# Nanobody replacements against an archaeal thioesterase

The target is a thioesterase superfamily protein from Thermoprotei, possibly a single domain of it.

Target sequence: MSIRVGLRREMDYVVSENDAPKFLLDKGVGVLSTPRMIALMEGNSKRLLDQFLGEEYTSVGIHVDVYHKAPAPVGSRVKFVSEIIEVKKNKVLFKVKCVLNDIVVGEGIHERAIVSWNKFIEHVKKIMGK

Starting nanobody, numbered sequentially rather than by an antibody scheme: QVQLVESGGGLAKPGGSLRLSCVATGTFFNIDVMGWYRQAPGKDRELVAEISSDGITNYADSVKGRFTISRDDAKNAVYLQMSDLKSEDTAVYYCNIYDDFGGGGFNLGRTYWGQGTRVTVSS

Predicted structure:
Amino acid sequence: MSIRVGLRREMDYVVSENDAPKFLLDKGVGVLSTPRMIALMEGNSKRLLDQFLGEEYTSVGIHVDVYHKAPAPVGSRVKFVSEIIEVKKNKVLFKVKCVLNDIVVGEGIHERAIVSWNKFIEHVKKIMGK
Amino acid sequence: QVQLVESGGGLAKPGGSLRLSCVATGTFFNIDVMGWYRQAPGKDRELVAEISSDGITNYADSVKGRFTISRDDAKNAVYLQMSDLKSEDTAVYYCNIYDDFGGGGFNLGRTYWGQGTRVTVSS
């Protein structure tokens, strides 16, 4: 079977202190930071593609457009949902969401490009002057 | 070289139990998620269960309450205890490991797959 529109992945996640901005922890209130929420959205989307890709391929993130709508305190169990909404050649567009119970913590779109592992590593090495 | 070796598959009767094991060898930076997927003929490979380094589990709805995942980080091993087996559980089961390389930009973590172990539940 193949990568196609409508495939989705869900991931339960418990917010930790490592996910919270330090300045809020210093005030005794920890919440999921925007950068960490986005990183978890990307990770869930990558892992959806990895389900169909062989080890010779991976994906890299190329676009993120997400709103952070509500706080998720440290200790909360949130759910990340990624759903493929468009596939064009090697590019895959996702709808991404993070929810706490019935509250949308964040949502938006994310795009990934499927690439060869070896070609990507070789490209990075060239940029590094290796 | 990373190598994932599954064991514990085989034939079971409906209502029976099996325990799958997977041991990973090789060099890893940070094994974040370990899990099991399965694939029946003509179907997509689907998540069965996964467990993060923090102990957070995710299960497919079809196996909740019947299967239990666990991991042993000292051995780089992941286990799937399968109980109350049904004919619908017949599939090849694949071990899966996600090394997130300690996180970072571009989300460059790497997924590894085992060769698969067959589970057959005969009615």

All structures and effects on binding described here are computed predictions, not measurements.

## G109→L

With G109→L in the binder's CDR3, predicted binding goes down. The glycine's backbone donates or accepts a hydrogen bond with target K46, whereas the leucine variant cannot be reliably placed on the target. Glycine allows tight turns and close approaches, either of which a branched side chain may obstruct. G109 stays.

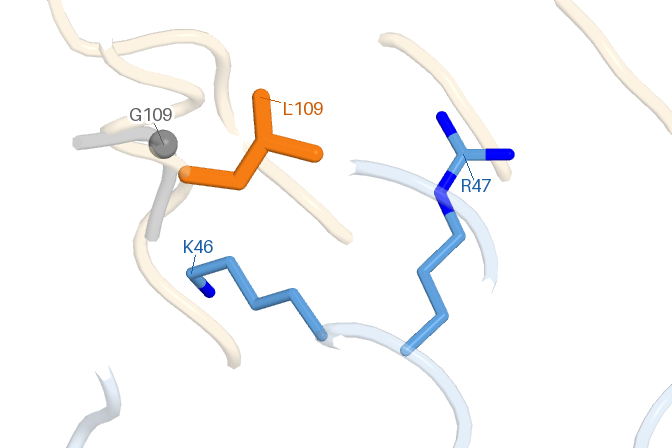
G109→L near target K46 and R47, with the old side chain gray, the new one orange and target residues blue. Dashes in these pictures mark polar contacts in a single prediction; the text follows the consensus of the predictions, so the two can differ.

## T57→Q, L108→E and T111→Y

Relative to the best design so far, still the starting one, T57→Q, L108→E and T111→Y greatly weaken the predicted association. Originally, T57 in CDR2 grazes target R77, while in CDR3, L108 lies against target F120 and T111 hydrogen-bonds to target D50. The variant has no dependable binding geometry. A charge beside an aromatic ring or a bulky ring beside D50 could be responsible, but the effects cannot be separated. None is kept.

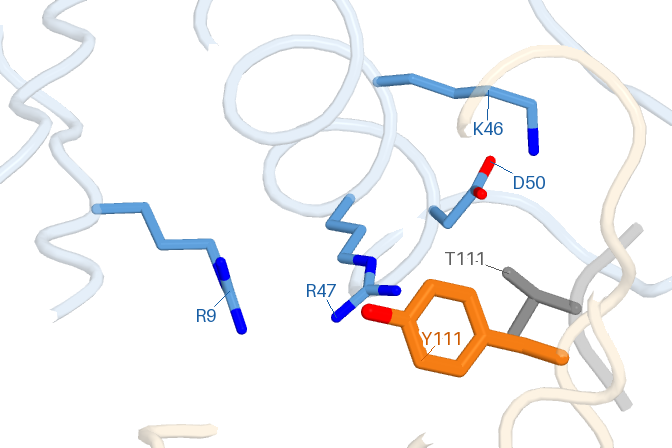
T111→Y with target R9, K46, R47 and D50.

## T111→N

Following T111→N, the modelled complex is about equally stable. Asparagine reproduces both the hydrogen bond and the close fit that threonine makes with target D50. Each offers a small donor to the carboxylate, which probably makes them interchangeable here. With nothing gained, T111 remains.

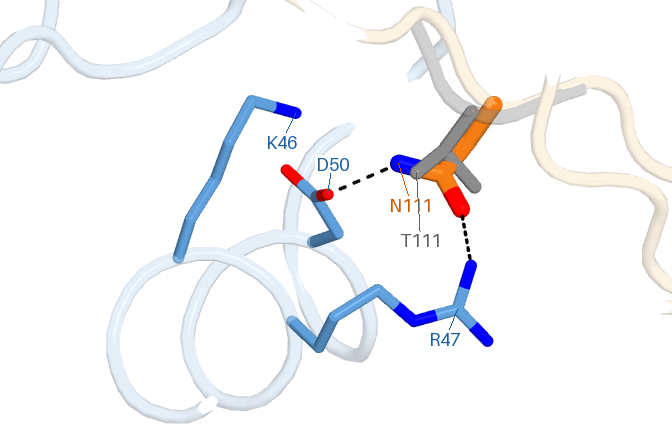
T111→N with target K46, R47 and D50.

## I56→P

What happens to predicted binding with I56→P in CDR2 is that it stays roughly put. Isoleucine rests against target V14, and proline makes no lasting contact. This design apparently can spare that small hydrophobic patch, but proline offers no advantage and is not adopted.

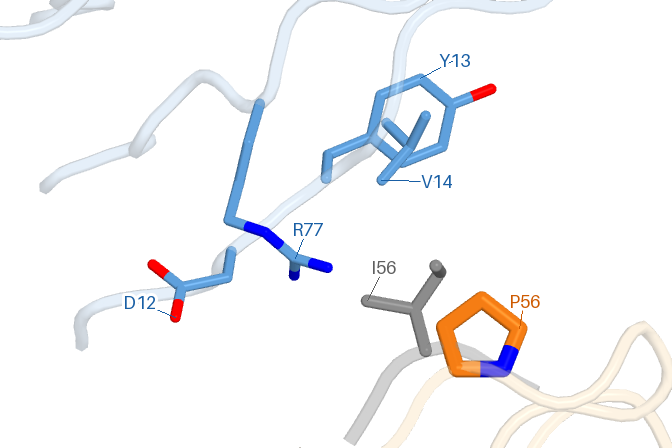
I56→P with target D12, Y13, V14 and R77.

## N58→R

Against the best design so far, N58→R in CDR2 weakens the computed association. Asparagine sits against M11 and D12 on a target strand and hydrogen-bonds to the backbone of D12. Arginine only brushes M11, and binder V33 also loses its contact with target R47. A short amide seems better matched to the exposed backbone than a long cation, so N58 stays.

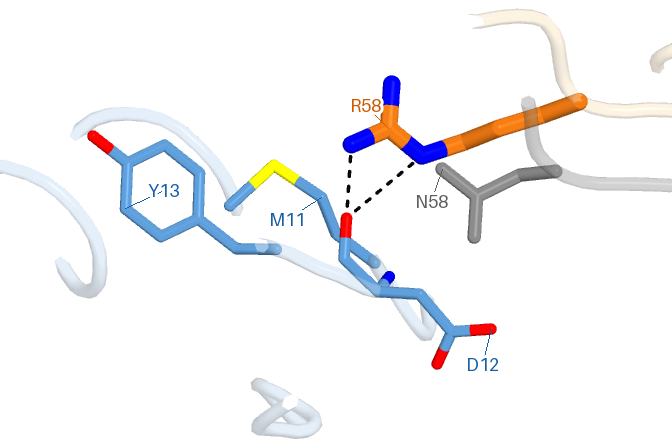
N58→R with target M11, D12 and Y13.

## V33→Y, N107→S and L108→G

After V33→Y, N107→S and L108→G, the complex is predicted to be more stable. In CDR1, valine touches target R47, while tyrosine reaches both R47 and M11. In CDR3, the smaller residues at 107 and 108 give up contacts with target E42 and F120, respectively, and binder F106 takes over at F120. Binder N96 loses its hydrogen bond to R47.

Broader coverage by tyrosine and a rearranged loop are both plausible contributors, though no replacement can be credited alone. All three are carried forward in the new best design so far.

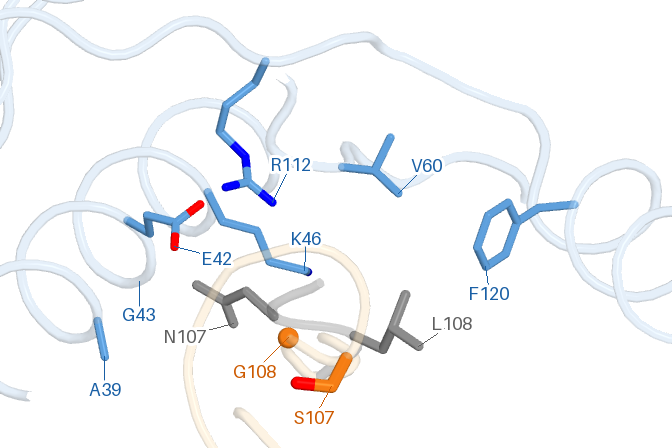
N107→S and L108→G with target A39, E42, G43, K46, V60, R112 and F120.

## I56→P in the Y33, S107, G108 background

Predicted binding goes down when I56→P is made in this background. The contact with target V14 again disappears, and a new one between binder D44 and target M1 does not compensate. The contacts do not explain why the same loss matters now, but tolerance in one design evidently need not transfer to another. I56 is retained.

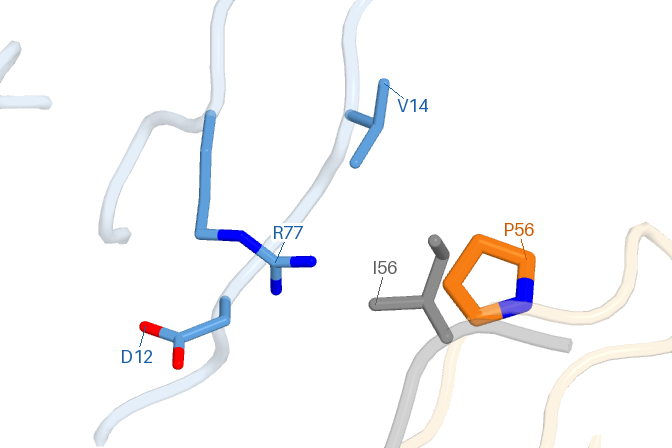
I56→P with target D12, V14 and R77.

## T111→F

Compared with the best design so far, T111→F sharply weakens the predicted association. Threonine's hydrogen bond to target D50 is impossible for phenylalanine, and no credible docked arrangement emerges. Together with the tolerated asparagine and the poor tyrosine-containing variant, this suggests that the site needs a donor that is also small. T111 stays.

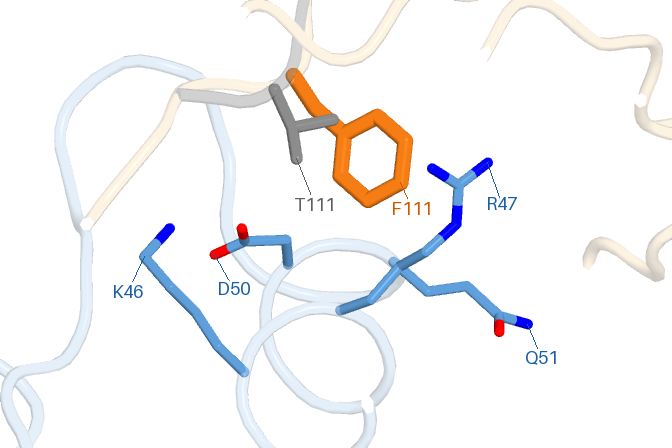
T111→F with target K46, R47, D50 and Q51.

## I56→V, Y98→F and R110→L

Following I56→V, Y98→F and R110→L, the modelled complex is much less stable. Beforehand, I56 touches target V14, Y98 in CDR3 lies against target R47, and R110 meets target W117 while hydrogen-bonding to the backbone of target E55. The variant's placement is too uncertain to assign contacts. Losing the guanidinium is the largest chemical change, although the missing hydroxyl or methyl could also matter. All three are set aside.

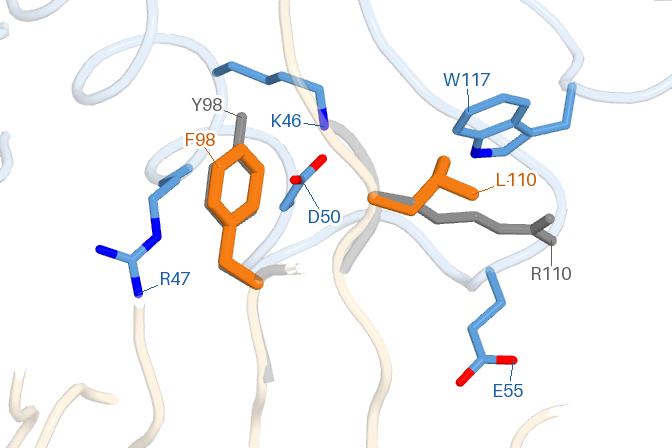
R110→L and Y98→F, laid onto the earlier design's pose, with target K46, R47, D50, E55 and W117.

## E50→D, F106→G and R110→V

With E50→D, F106→G and R110→V together, computed binding falls. Binder E50 in CDR2 forms salt bridges with target R9 and R47, but the shorter aspartate keeps only R9. Glycine at 106 trades hydrophobic contact with target V60 and F120 for glancing contact with A39, G43 and R47. Valine at 110 loses target E55 and W117 and merely skims K46.

The nanobody shifts, and binder N58, G104 and S107 find contacts with target E10, R36 and E42, respectively. These seem insufficient to offset the combined losses, and the variant is dropped.

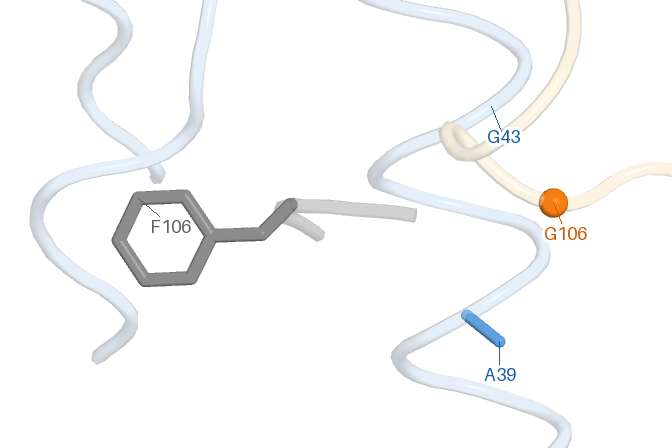
F106→G with target A39 and G43, the old binder laid onto the new pose.

## N58→F

Relative to the best design so far, N58→F weakens the modelled association. Phenylalanine keeps none of asparagine's contacts with target M11 and D12, and binder Y33 also parts from M11. As with arginine, a larger residue forfeits the hydrogen bond to the target backbone and appears to disturb position 33. N58 is kept.

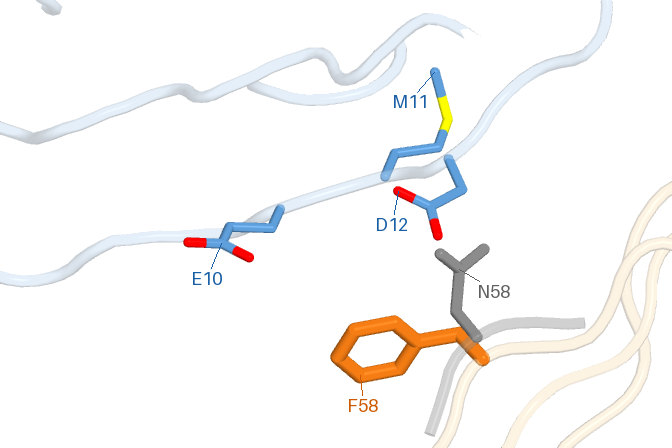
N58→F with target E10, M11 and D12.

## D32→E

Following D32→E in CDR1, the predicted complex is more stable. Neither acid holds a persistent contact with the target, so the contacts do not explain the gain. The extra methylene preserves the charge and might act indirectly on the loop's shape. E32 becomes part of the best design so far.

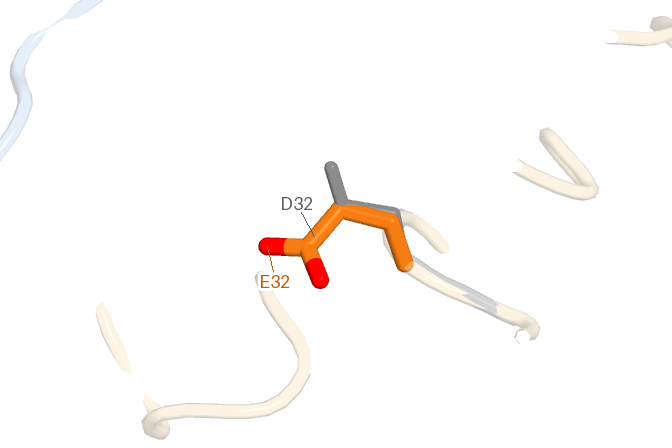
D32→E, with no target residue close enough to be drawn.

## E50→Q, N58→P and F106→W

Expected binding drops steeply with E50→Q, N58→P and F106→W, and the nanobody's position becomes unresolved. Glutamine lacks the charge that pairs with target R9 and R47, and proline lacks the amide that bonds to target D12. Tryptophan enlarges a residue that fits against target V60 and F120 and shares a backbone hydrogen bond with target G61. Any of these could account for the result, and none is carried forward.

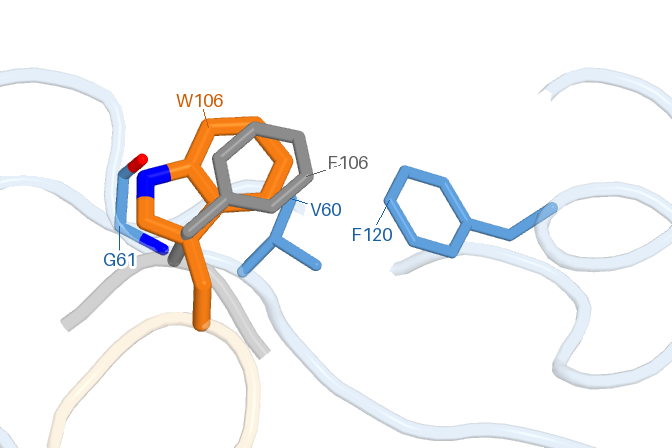
F106→W with target V60, G61 and F120.

## R110→I

Measured only in the model against the best design so far, R110→I greatly weakens the association. Arginine lies against target W117, whereas isoleucine makes only faint contact with W117 and K46. Binder Y37 also loses its hydrogen bond to target R9, while binder N58 and F101 separate from target M11 and W117, respectively.

A long cationic side chain can lie favorably along an indole ring, which shorter aliphatic residues may be unable to mimic. The leucine- and valine-containing variants are consistent with this reading. R110 stays.

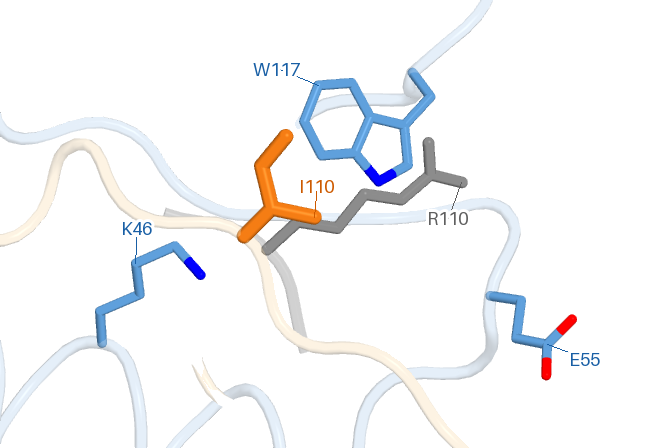
R110→I with target K46, E55 and W117.

## Y98→W

After Y98→W, the complex is predicted to be far more stable. Tyrosine contacts K46 and R47 on a target helix. Tryptophan keeps R47 and reaches G43 and M11, spanning helix and strand. Because G43 has no side chain, it plausibly leaves room for the broad indole between the methionine and the arginine.

The nanobody shifts as well. Binder E32 now meets target Y13, binder Y33 hydrogen-bonds to the backbone of target D12, and binder D44 exchanges a salt bridge with target R4 for a hydrogen bond to S2. Binder I56 and N58 let go of target V14 and M11, respectively. W98 joins the best design so far.

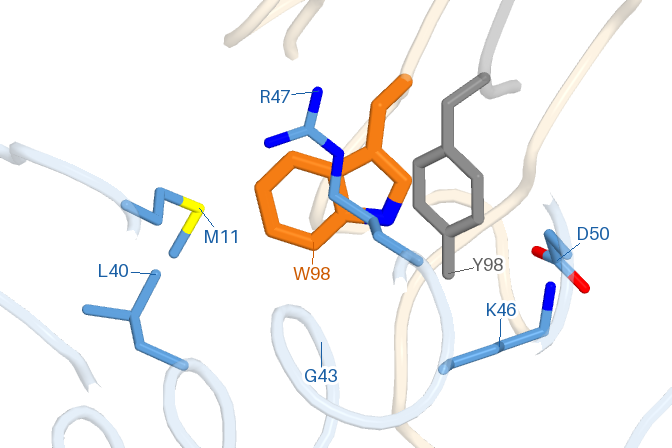
Y98→W with target M11, L40, G43, K46, R47 and D50.

## W98→A

With W98→A, predicted binding goes down sharply. Alanine loses target M11 and G43 and scarcely reaches R47. The nanobody moves again, and binder E32 and Y33 lose their contacts with the target's M11–Y13 segment. New hydrogen bonds from binder Y37 and N96 to target R47, and from binder G109 to target K46, do not make up the difference. The large ring therefore appears both to fill the site and to hold its neighbors in position. W98 is kept.

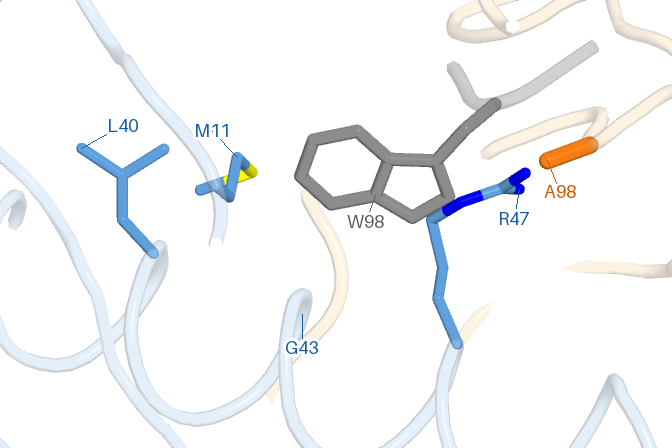
W98→A with target M11, L40, G43 and R47.

## The final design

The best design overall is the Y98→W variant, which also carries D32→E, V33→Y, N107→S and L108→G. Its interface is modelled with confidence, and it is predicted to bind far better than the starting nanobody.

Final sequence: QVQLVESGGGLAKPGGSLRLSCVATGTFFNIEYMGWYRQAPGKDRELVAEISSDGITNYADSVKGRFTISRDDAKNAVYLQMSDLKSEDTAVYYCNIWDDFGGGGFSGGRTYWGQGTRVTVSS

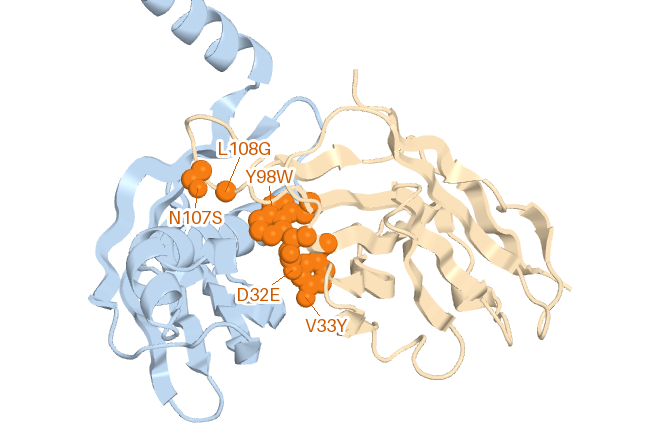
The final complex, with the target pale blue, the binder pale orange and side chains that differ from the start as orange spheres.

## What this target wants from a binder

The predictions most clearly favor a large aromatic at binder position 98, with tryptophan covering target M11, G43 and R47. Beside it, Y33 shares M11 and R47 and bonds to the backbone of target D12, although its benefit is never tested alone. Glutamate is preferred to aspartate at 32, and position 111 suits a small donor, threonine or asparagine, facing target D50.

The modelled interface also pairs binder acids with target arginines, E50 with R9 and R47 and D100 with R36, and sets binder F106 against target V60 and F120. Binder framework residues Y37, D44, R45 and W113 gather around target Q51–L53. These roles rest on contacts or combined replacements rather than isolated tests.

The predictions argue for keeping binder G109, R110, N58 and I56, though their original contacts do not persist in the final pose. They disfavor aromatics at 111, leucine at 109, aliphatic residues at 110, bulky residues at 58, proline at 56 and a small side chain at 98.